# Side-chain swaps in a minibinder against the protease Prp

The starting design is a 70-residue helical minibinder that lays its third and fourth helices against a mostly helical surface of its target, the ribosomal processing cysteine protease Prp from Lactobacillales. Every complex described here is a computed model, and every binding outcome is a prediction drawn from such models, not a measurement.

Target sequence: MIHVSFKHNQDKQIVSFEVSGHAGSGPYGYDLVCAAVSAVTIGTVNSLEKLAQFQPLVEVDEVEGGYLYLEILQDLSEEQLSTTQILLKSLYLTMQDLVKEYPSFIDVKS

Starting binder: MSKKEFKEKFEEFEKMSVEELKDKIYEIADENDFDPEDRKIIDHFIAKFGNEDNKETLIHFLVAIIADVQ

The predicted pose of the binder on its target:
Amino acid sequence: MIHVSFKHNQDKQIVSFEVSGHAGSGPYGYDLVCAAVSAVTIGTVNSLEKLAQFQPLVEVDEVEGGYLYLEILQDLSEEQLSTTQILLKSLYLTMQDLVKEYPSFIDVKS
Amino acid sequence: MSKKEFKEKFEEFEKMSVEELKDKIYEIADENDFDPEDRKIIDHFIAKFGNEDNKETLIHFLVAIIADVQ
Repeated sequence: MIHVSFKHNQDKQIVSFEVSGHAGSGPYGYDLVCAAVSAVTIGTVNSLEKLAQFQPLVEVDEVEGGYLYLEILQDLSEEQLSTTQILLKSLYLTMQDLVKEYPSFIDVKS
Repeated sequence: MSKKEFKEKFEEFEKMSVEELKDKIYEIADENDFDPEDRKIIDHFIAKFGNEDNKETLIHFLVAIIADVQ
């Protein structure tokens, strides 16, 4: 089961997310959903670096894989914060779409 | 797949067009006899990320699929 979790601050801004279980072997179709989750997660991290122009804290399990934690620790400018929230909200909406299509493979908590 | 293998594959695929990358994904699906449900997952992904704005994400998906079928 792929687990995705988003955390918000008091201003309703996304400040961290965690994803796990996206590198496992599983039943029919699971491996492709894992590939999709991995691709959009890594793509979002890279977009933050390129478009919001900062490096968030990122922790991965390099031994077993299938784990990523991202946290916004920096004091961002208004422009960086706006871009960051758009990118993280886009990730959230993408994960929600995956839950709608594959509810037995992925769960999203917010 | 190792970090080094991943980086080498990524650099190779960056040289390809979005259309070539999409074609490569479907070639892998054909070569590995992906069934209709797997193809539907690929179709949904390509509909959203099979464009120039998301080329990097598309490449990550291709690399992940390659790792899954090997």

Binder F45, F49, T57, H60, F61 and A64 cover a nonpolar stretch of the target formed by A35, A36, A39, V40 and I42. Binder F34, D38, I41, I42 and I65 gather around target L32, while binder K3, H44, K48 and E56 add polar links.

Each mutant is compared with the reference, the best design so far. Swaps always refer to the binder, and they carry forward only when a mutant becomes the reference.

## D35->R + E37->N

If D35->R + E37->N went into the binder, would the complex be more or less stable? Far less stable, by prediction. Neither D35, in a loop, nor E37, on helix 3, has a steady target contact, and the mutant cannot be placed reliably. Two negative charges go and a positive one arrives, but the contacts do not explain the loss.

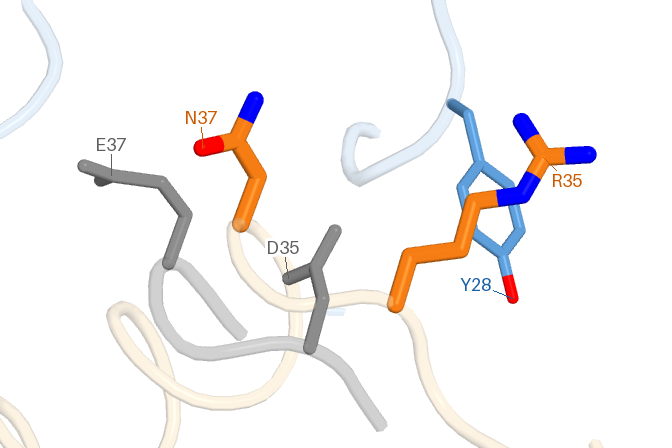
D35->R + E37->N near target Y28, with old side chains gray, new ones orange and target residues blue. Only one of the repeated predictions is pictured each time, with dashes for its possible hydrogen bonds; the text counts only contacts that most of the models share.

## D35->Y + K48->L

How does the D35->Y + K48->L mutant bind compared with the reference? It is predicted to bind far more weakly. Binder K48 hydrogen-bonds to target T94 and forms a salt bridge with target D97, and leucine can do neither. The mutant's placement is uncertain, and the loop swap may share the blame.

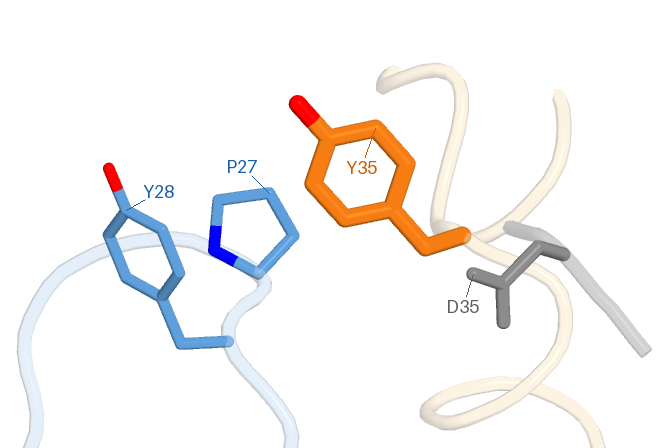
D35->Y beside target P27 and Y28.

## F61->K

Is the interaction likely to be reinforced by F61->K? No, it is predicted to be badly undermined. On binder helix 4, F61 rests against target A35 and A36, whereas the lysine mutant finds no clear fit. Those alanines offer nothing to offset a buried charge, which is the probable trouble.

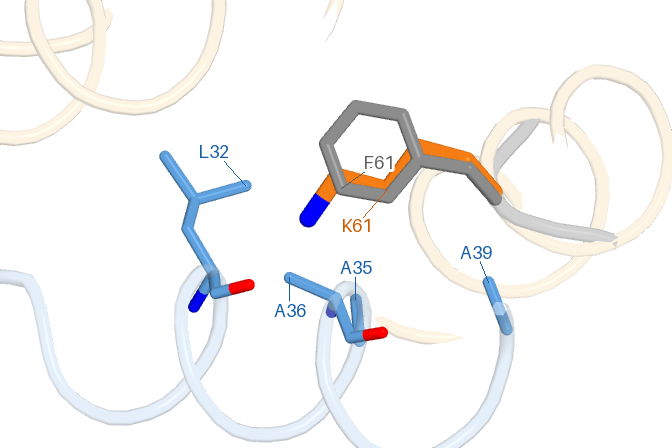
F61->K laid onto the earlier design's pose, with target L32, A35, A36 and A39.

## K3->R + I65->F

Is this a worse binder after K3->R + I65->F? Yes, predicted binding is far worse. Binder K3 pairs with target E62, and binder I65 leans on target L32. Arginine keeps the charge, while phenylalanine may crowd the leucine, but with two swaps and no dependable structure the cause stays open.

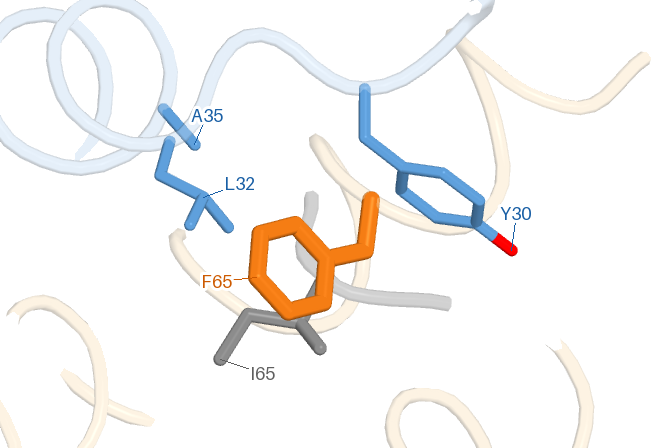
I65->F with target Y30, L32 and A35.

## F49->D

Does F49->D improve binding, or is it a liability? It is a predicted liability. Binder F49, on helix 3, sits against target V40 and T94, while aspartate only grazes V40. A short, charged side chain seems a poor cover for this patch.

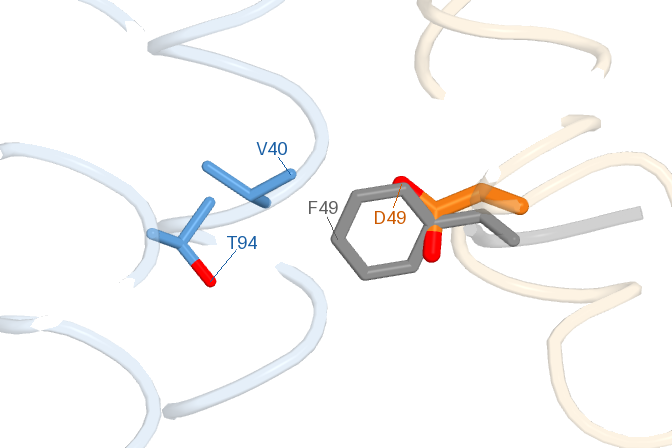
F49->D with target V40 and T94.

## I41->E

Does I41->E help, hurt or make no difference? It hurts predicted binding. Binder I41 fits among target G29, L32 and Y102, and the glutamate mutant has no well-defined position. A carboxylate would probably give up water here for little in return.

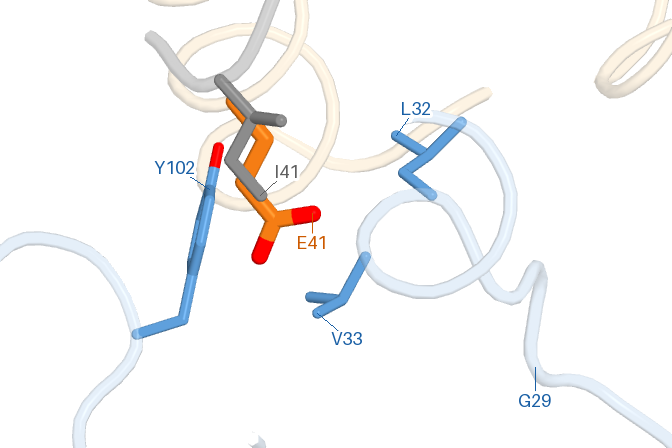
I41->E among target G29, L32, V33 and Y102.

## D38->N

With D38->N, would the complex be more or less stable? About equally stable in the model, so the reference stays. Asparagine touches target L32 as aspartate does, suggesting that the charge is dispensable. Elsewhere, binder K48 loses its hydrogen bond to target T94 at no evident net cost.

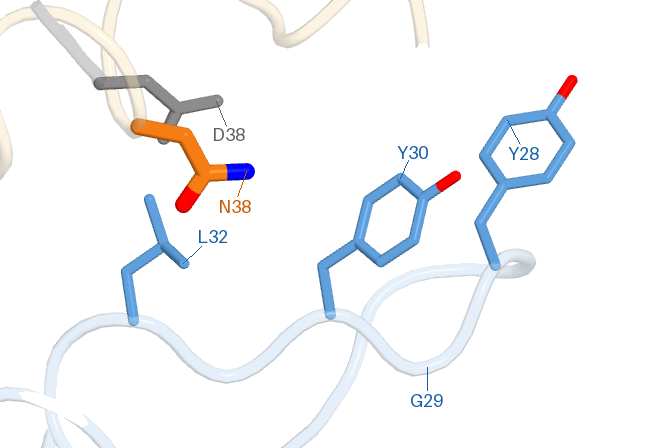
D38->N with target Y28, G29, Y30 and L32.

## D38->L + F61->I

How does D38->L + F61->I bind relative to the reference? Far more weakly, the prediction says, and with no settled arrangement. Binder D38 originally meets target L32, and binder F61 covers target A35 and A36. Branched isoleucine may be a poor substitute for the flat ring, though the two swaps cannot be separated.

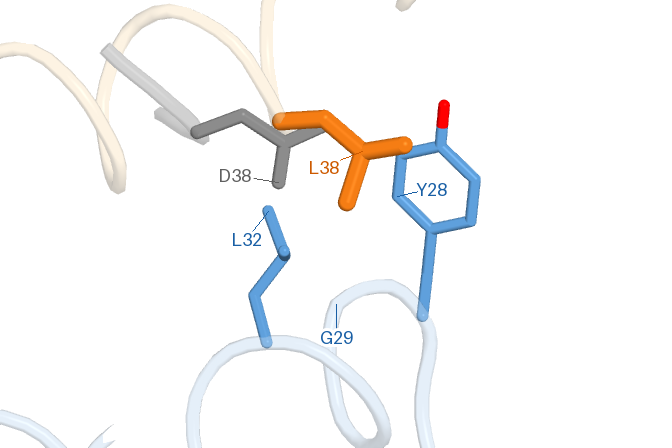
D38->L with target Y28, G29 and L32.

## F45->R

Is F45->R likely to reinforce the interaction? No, it is expected to undermine it severely. Binder F45 lies over target A36 and A39, and the arginine mutant yields no trustworthy complex. Its charged tip would probably lack a partner on these small nonpolar residues.

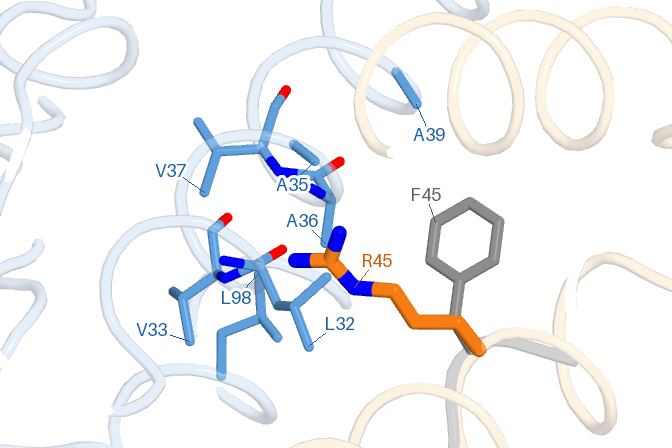
F45->R laid onto the earlier design's pose, with target residues including A36, A39 and L98.

## I41->L + F45->I

Is the binder worse after I41->L + F45->I? Yes, it is predicted to bind worse. Binder L41 keeps target L32 and Y102 and trades G29 for V33 and A36, while binder I45 reaches target A36 but no longer A39.

Binder E37 gains a backbone hydrogen bond to target Y102, but binder I42 leaves target L32 and binder H44 loses target E101 and Y102. Both swaps stay nonpolar, so shape appears to matter too.

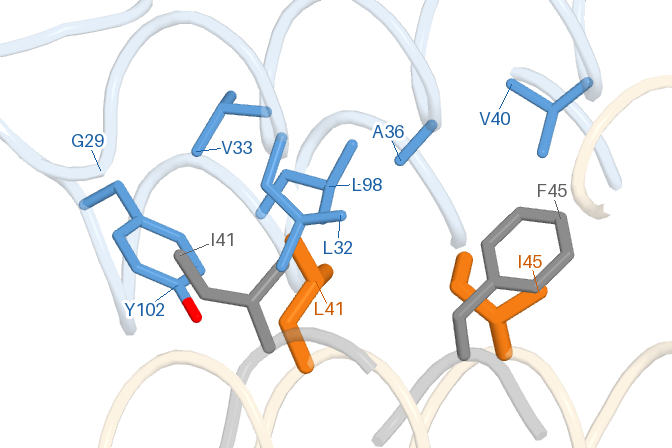
I41->L + F45->I with target residues including L32, V33, A36 and Y102.

## D38->Y + E56->Y

Is D38->Y + E56->Y an improvement or a liability? A liability for computed binding. Binder Y38 keeps target L32 and adds Y28. Binder Y56 still touches target N46 but lacks glutamate's hydrogen bond to it and salt bridge to target K50, and binder F49 slips off target T94. These losses plausibly outweigh the added packing.

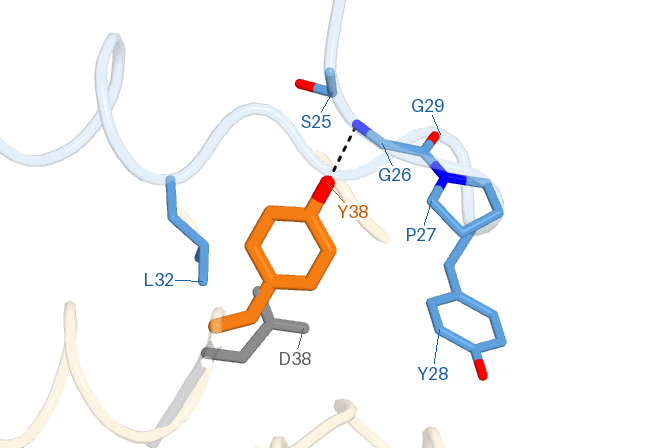
D38->Y with target residues including P27, Y28, G29 and L32.

## H60->L

How does H60->L rate: helpful, harmful or neutral? It helps predicted binding greatly, and this mutant becomes the reference. Leucine keeps histidine's contacts with target A39 and I42 while giving up a hydrogen bond to target N46. The likely lesson is that a nonpolar side chain is easier to bury here, and that this is worth more than the bond.

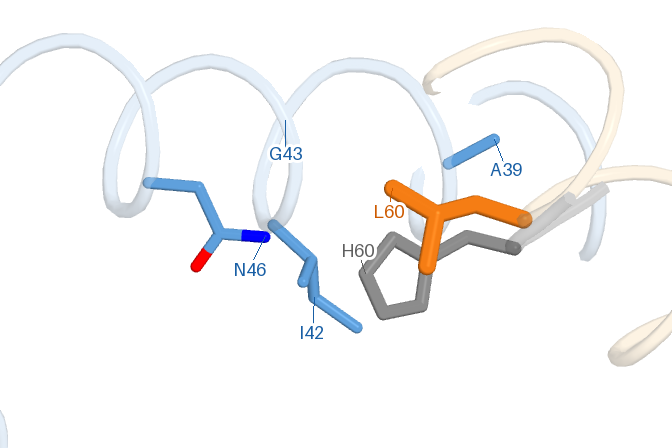
H60->L with target A39, I42, G43 and N46.

## F45->K

Would F45->K make the complex more or less stable? Far less stable, as modelled. The ring that covers target A36 and A39 is gone, and no convincing placement emerges. As with arginine, a flexible, charged side chain seems mismatched to this surface.

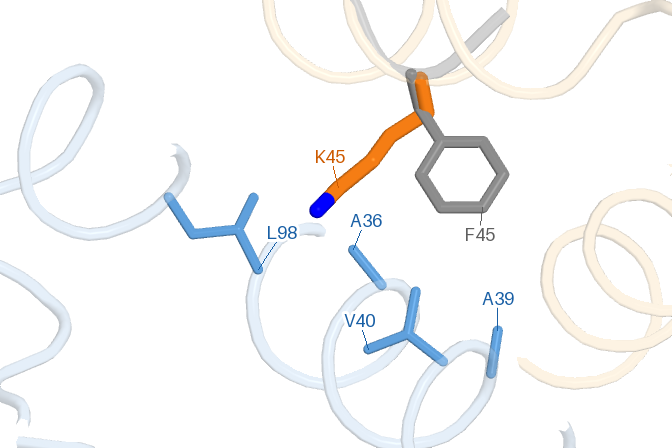
F45->K laid onto the earlier design's pose, with target A36, A39, V40 and L98.

## H44->E + F61->M

How does H44->E + F61->M compare with the reference? It is expected to bind far more weakly, and its position on the target is unresolved. Binder H44 lies against target E101, which could repel a glutamate. Methionine may also cover target A35 and A36 less well than phenylalanine, so either swap could be responsible.

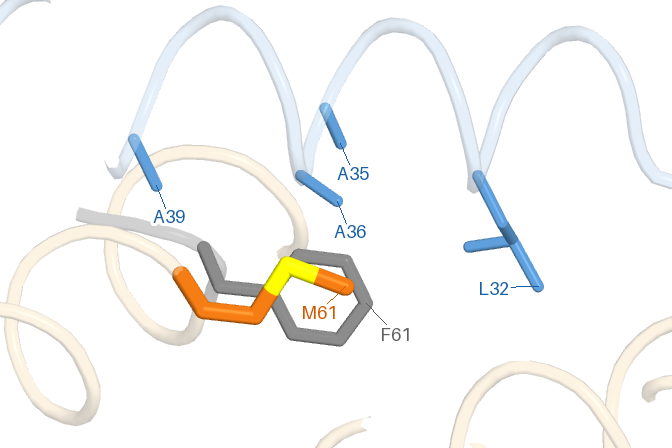
F61->M with target L32, A35, A36 and A39.

## H44->N

Is the interaction likely to be reinforced by H44->N? Yes, that is the prediction, and N44 joins L60 in the reference. Before the swap, binder H44 touches target E101 but no longer has the starting design's hydrogen bond to target Y102. Asparagine makes that bond, perhaps because its compact amide is better placed to meet the hydroxyl.

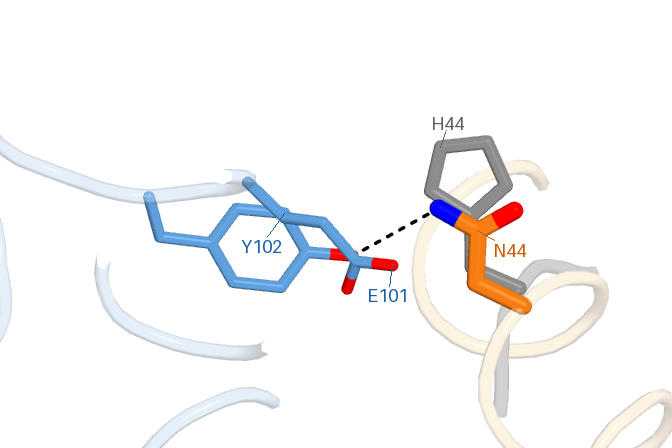
H44->N with target E101 and Y102.

## K40->F

Is this a worse binder after K40->F? Yes, its predicted binding is worse. Lysine and phenylalanine at this helix 3 position both merely brush target Y102, so the contacts offer no explanation.

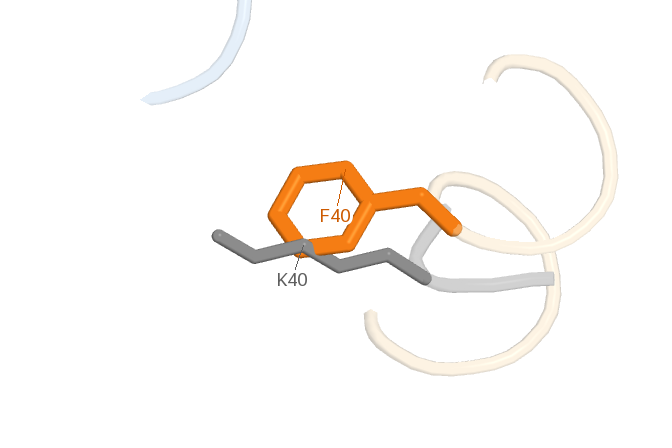
K40->F, with no target residue close enough to be drawn.

## E12->K + D38->E

Does E12->K + D38->E improve binding, or is it a liability? It improves predicted binding, and both swaps enter the reference. Going in, binder D38 touches target L32 and hydrogen-bonds to the backbone of target G29. The longer glutamate drops that bond, keeps L32 and reaches target Y28.

Binder position 12, on helix 1, has no steady target contact either way. The extra reach at 38 may help, but neither swap is tested alone.

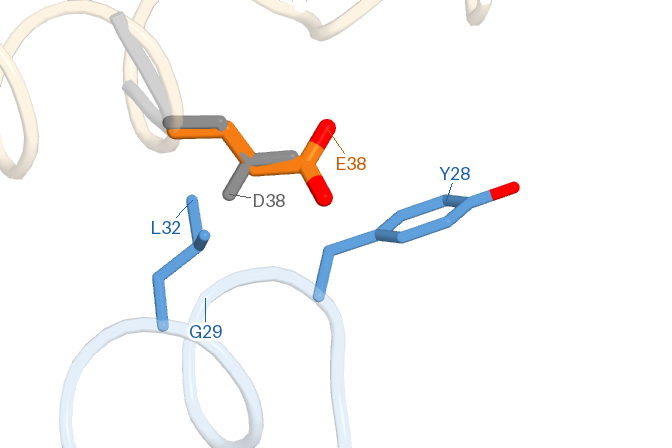
D38->E with target Y28, G29 and L32.

## I28->V

Is I28->V helpful, harmful or neutral? Neutral by prediction, so the reference keeps its isoleucine. Neither side chain at this position on binder helix 2 steadily contacts the target, and the fold apparently tolerates the small trim.

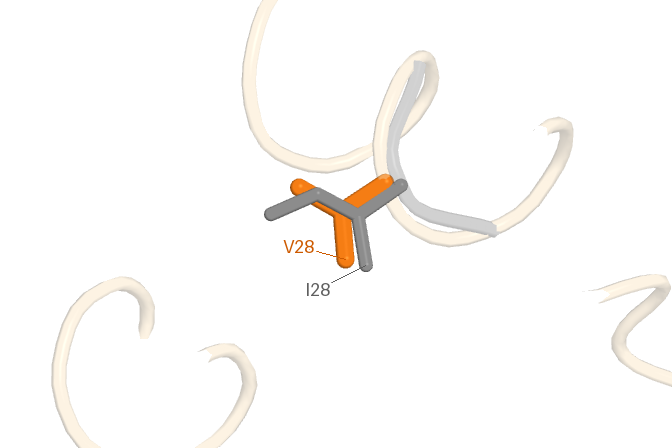
I28->V, with no target residue near enough to show.

## L60->E + F61->Y

If L60->E + F61->Y went in, would the complex be more or less stable? Far less stable, according to the prediction. Binder E60 still meets target A39 and I42, and binder Y61 still meets target A35 and A36, so contacts alone do not explain it. Burying a carboxylate and a hydroxyl against nonpolar residues is a plausible cost, though each swap's share is unknown.

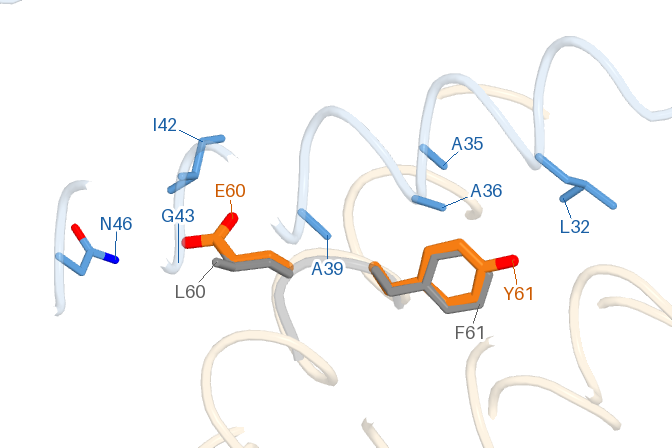
L60->E + F61->Y with target residues including A35, A36, A39 and I42.

## What this target wants from a binder

The best design overall carries E12->K + D38->E + H44->N + H60->L. It is predicted to bind far better than the start, and its interface is modelled with confidence.

Final binder: MSKKEFKEKFEKFEKMSVEELKDKIYEIADENDFDPEERKIIDNFIAKFGNEDNKETLILFLVAIIADVQ

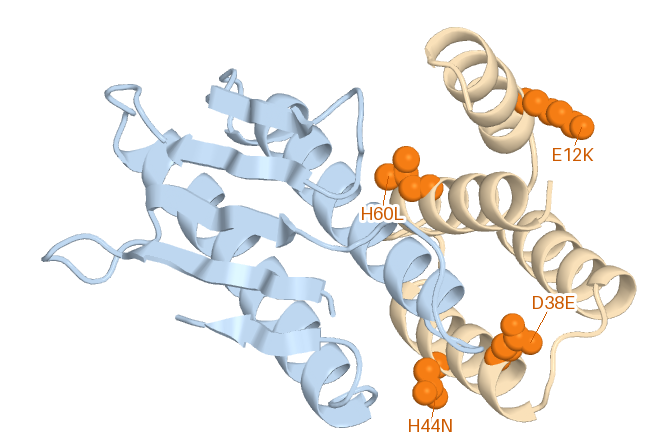
The whole final complex, with the target pale blue, the binder pale orange and side chains that differ from the start as orange spheres.

The predictions favor a well-fitted nonpolar face over target A35, A36, A39, V40 and I42, with phenylalanine at binder positions 45, 49 and 61 and leucine at 60. That leucine gives the largest predicted gain despite costing a hydrogen bond. Around target L32, the best design keeps binder F34, I41, I42 and I65.

At the rim, the predictions favor polar side chains that reach a partner, most clearly binder N44 with target Y102. Binder E38 against target Y28, and binder E56 with target N46 and K50, also look useful, though the evidence comes only from paired swaps. Binder K3 keeps its salt bridge to target E62, whereas binder K48's starting links are absent from the final interface.

The main thing to avoid is charge in the nonpolar face: charged swaps at binder 41, 45, 49 and 61 each weaken predicted binding on their own. Nonpolar replacements for F45 and F61 also fare poorly, although only in pairs, so the predictions favor leaving those rings in place.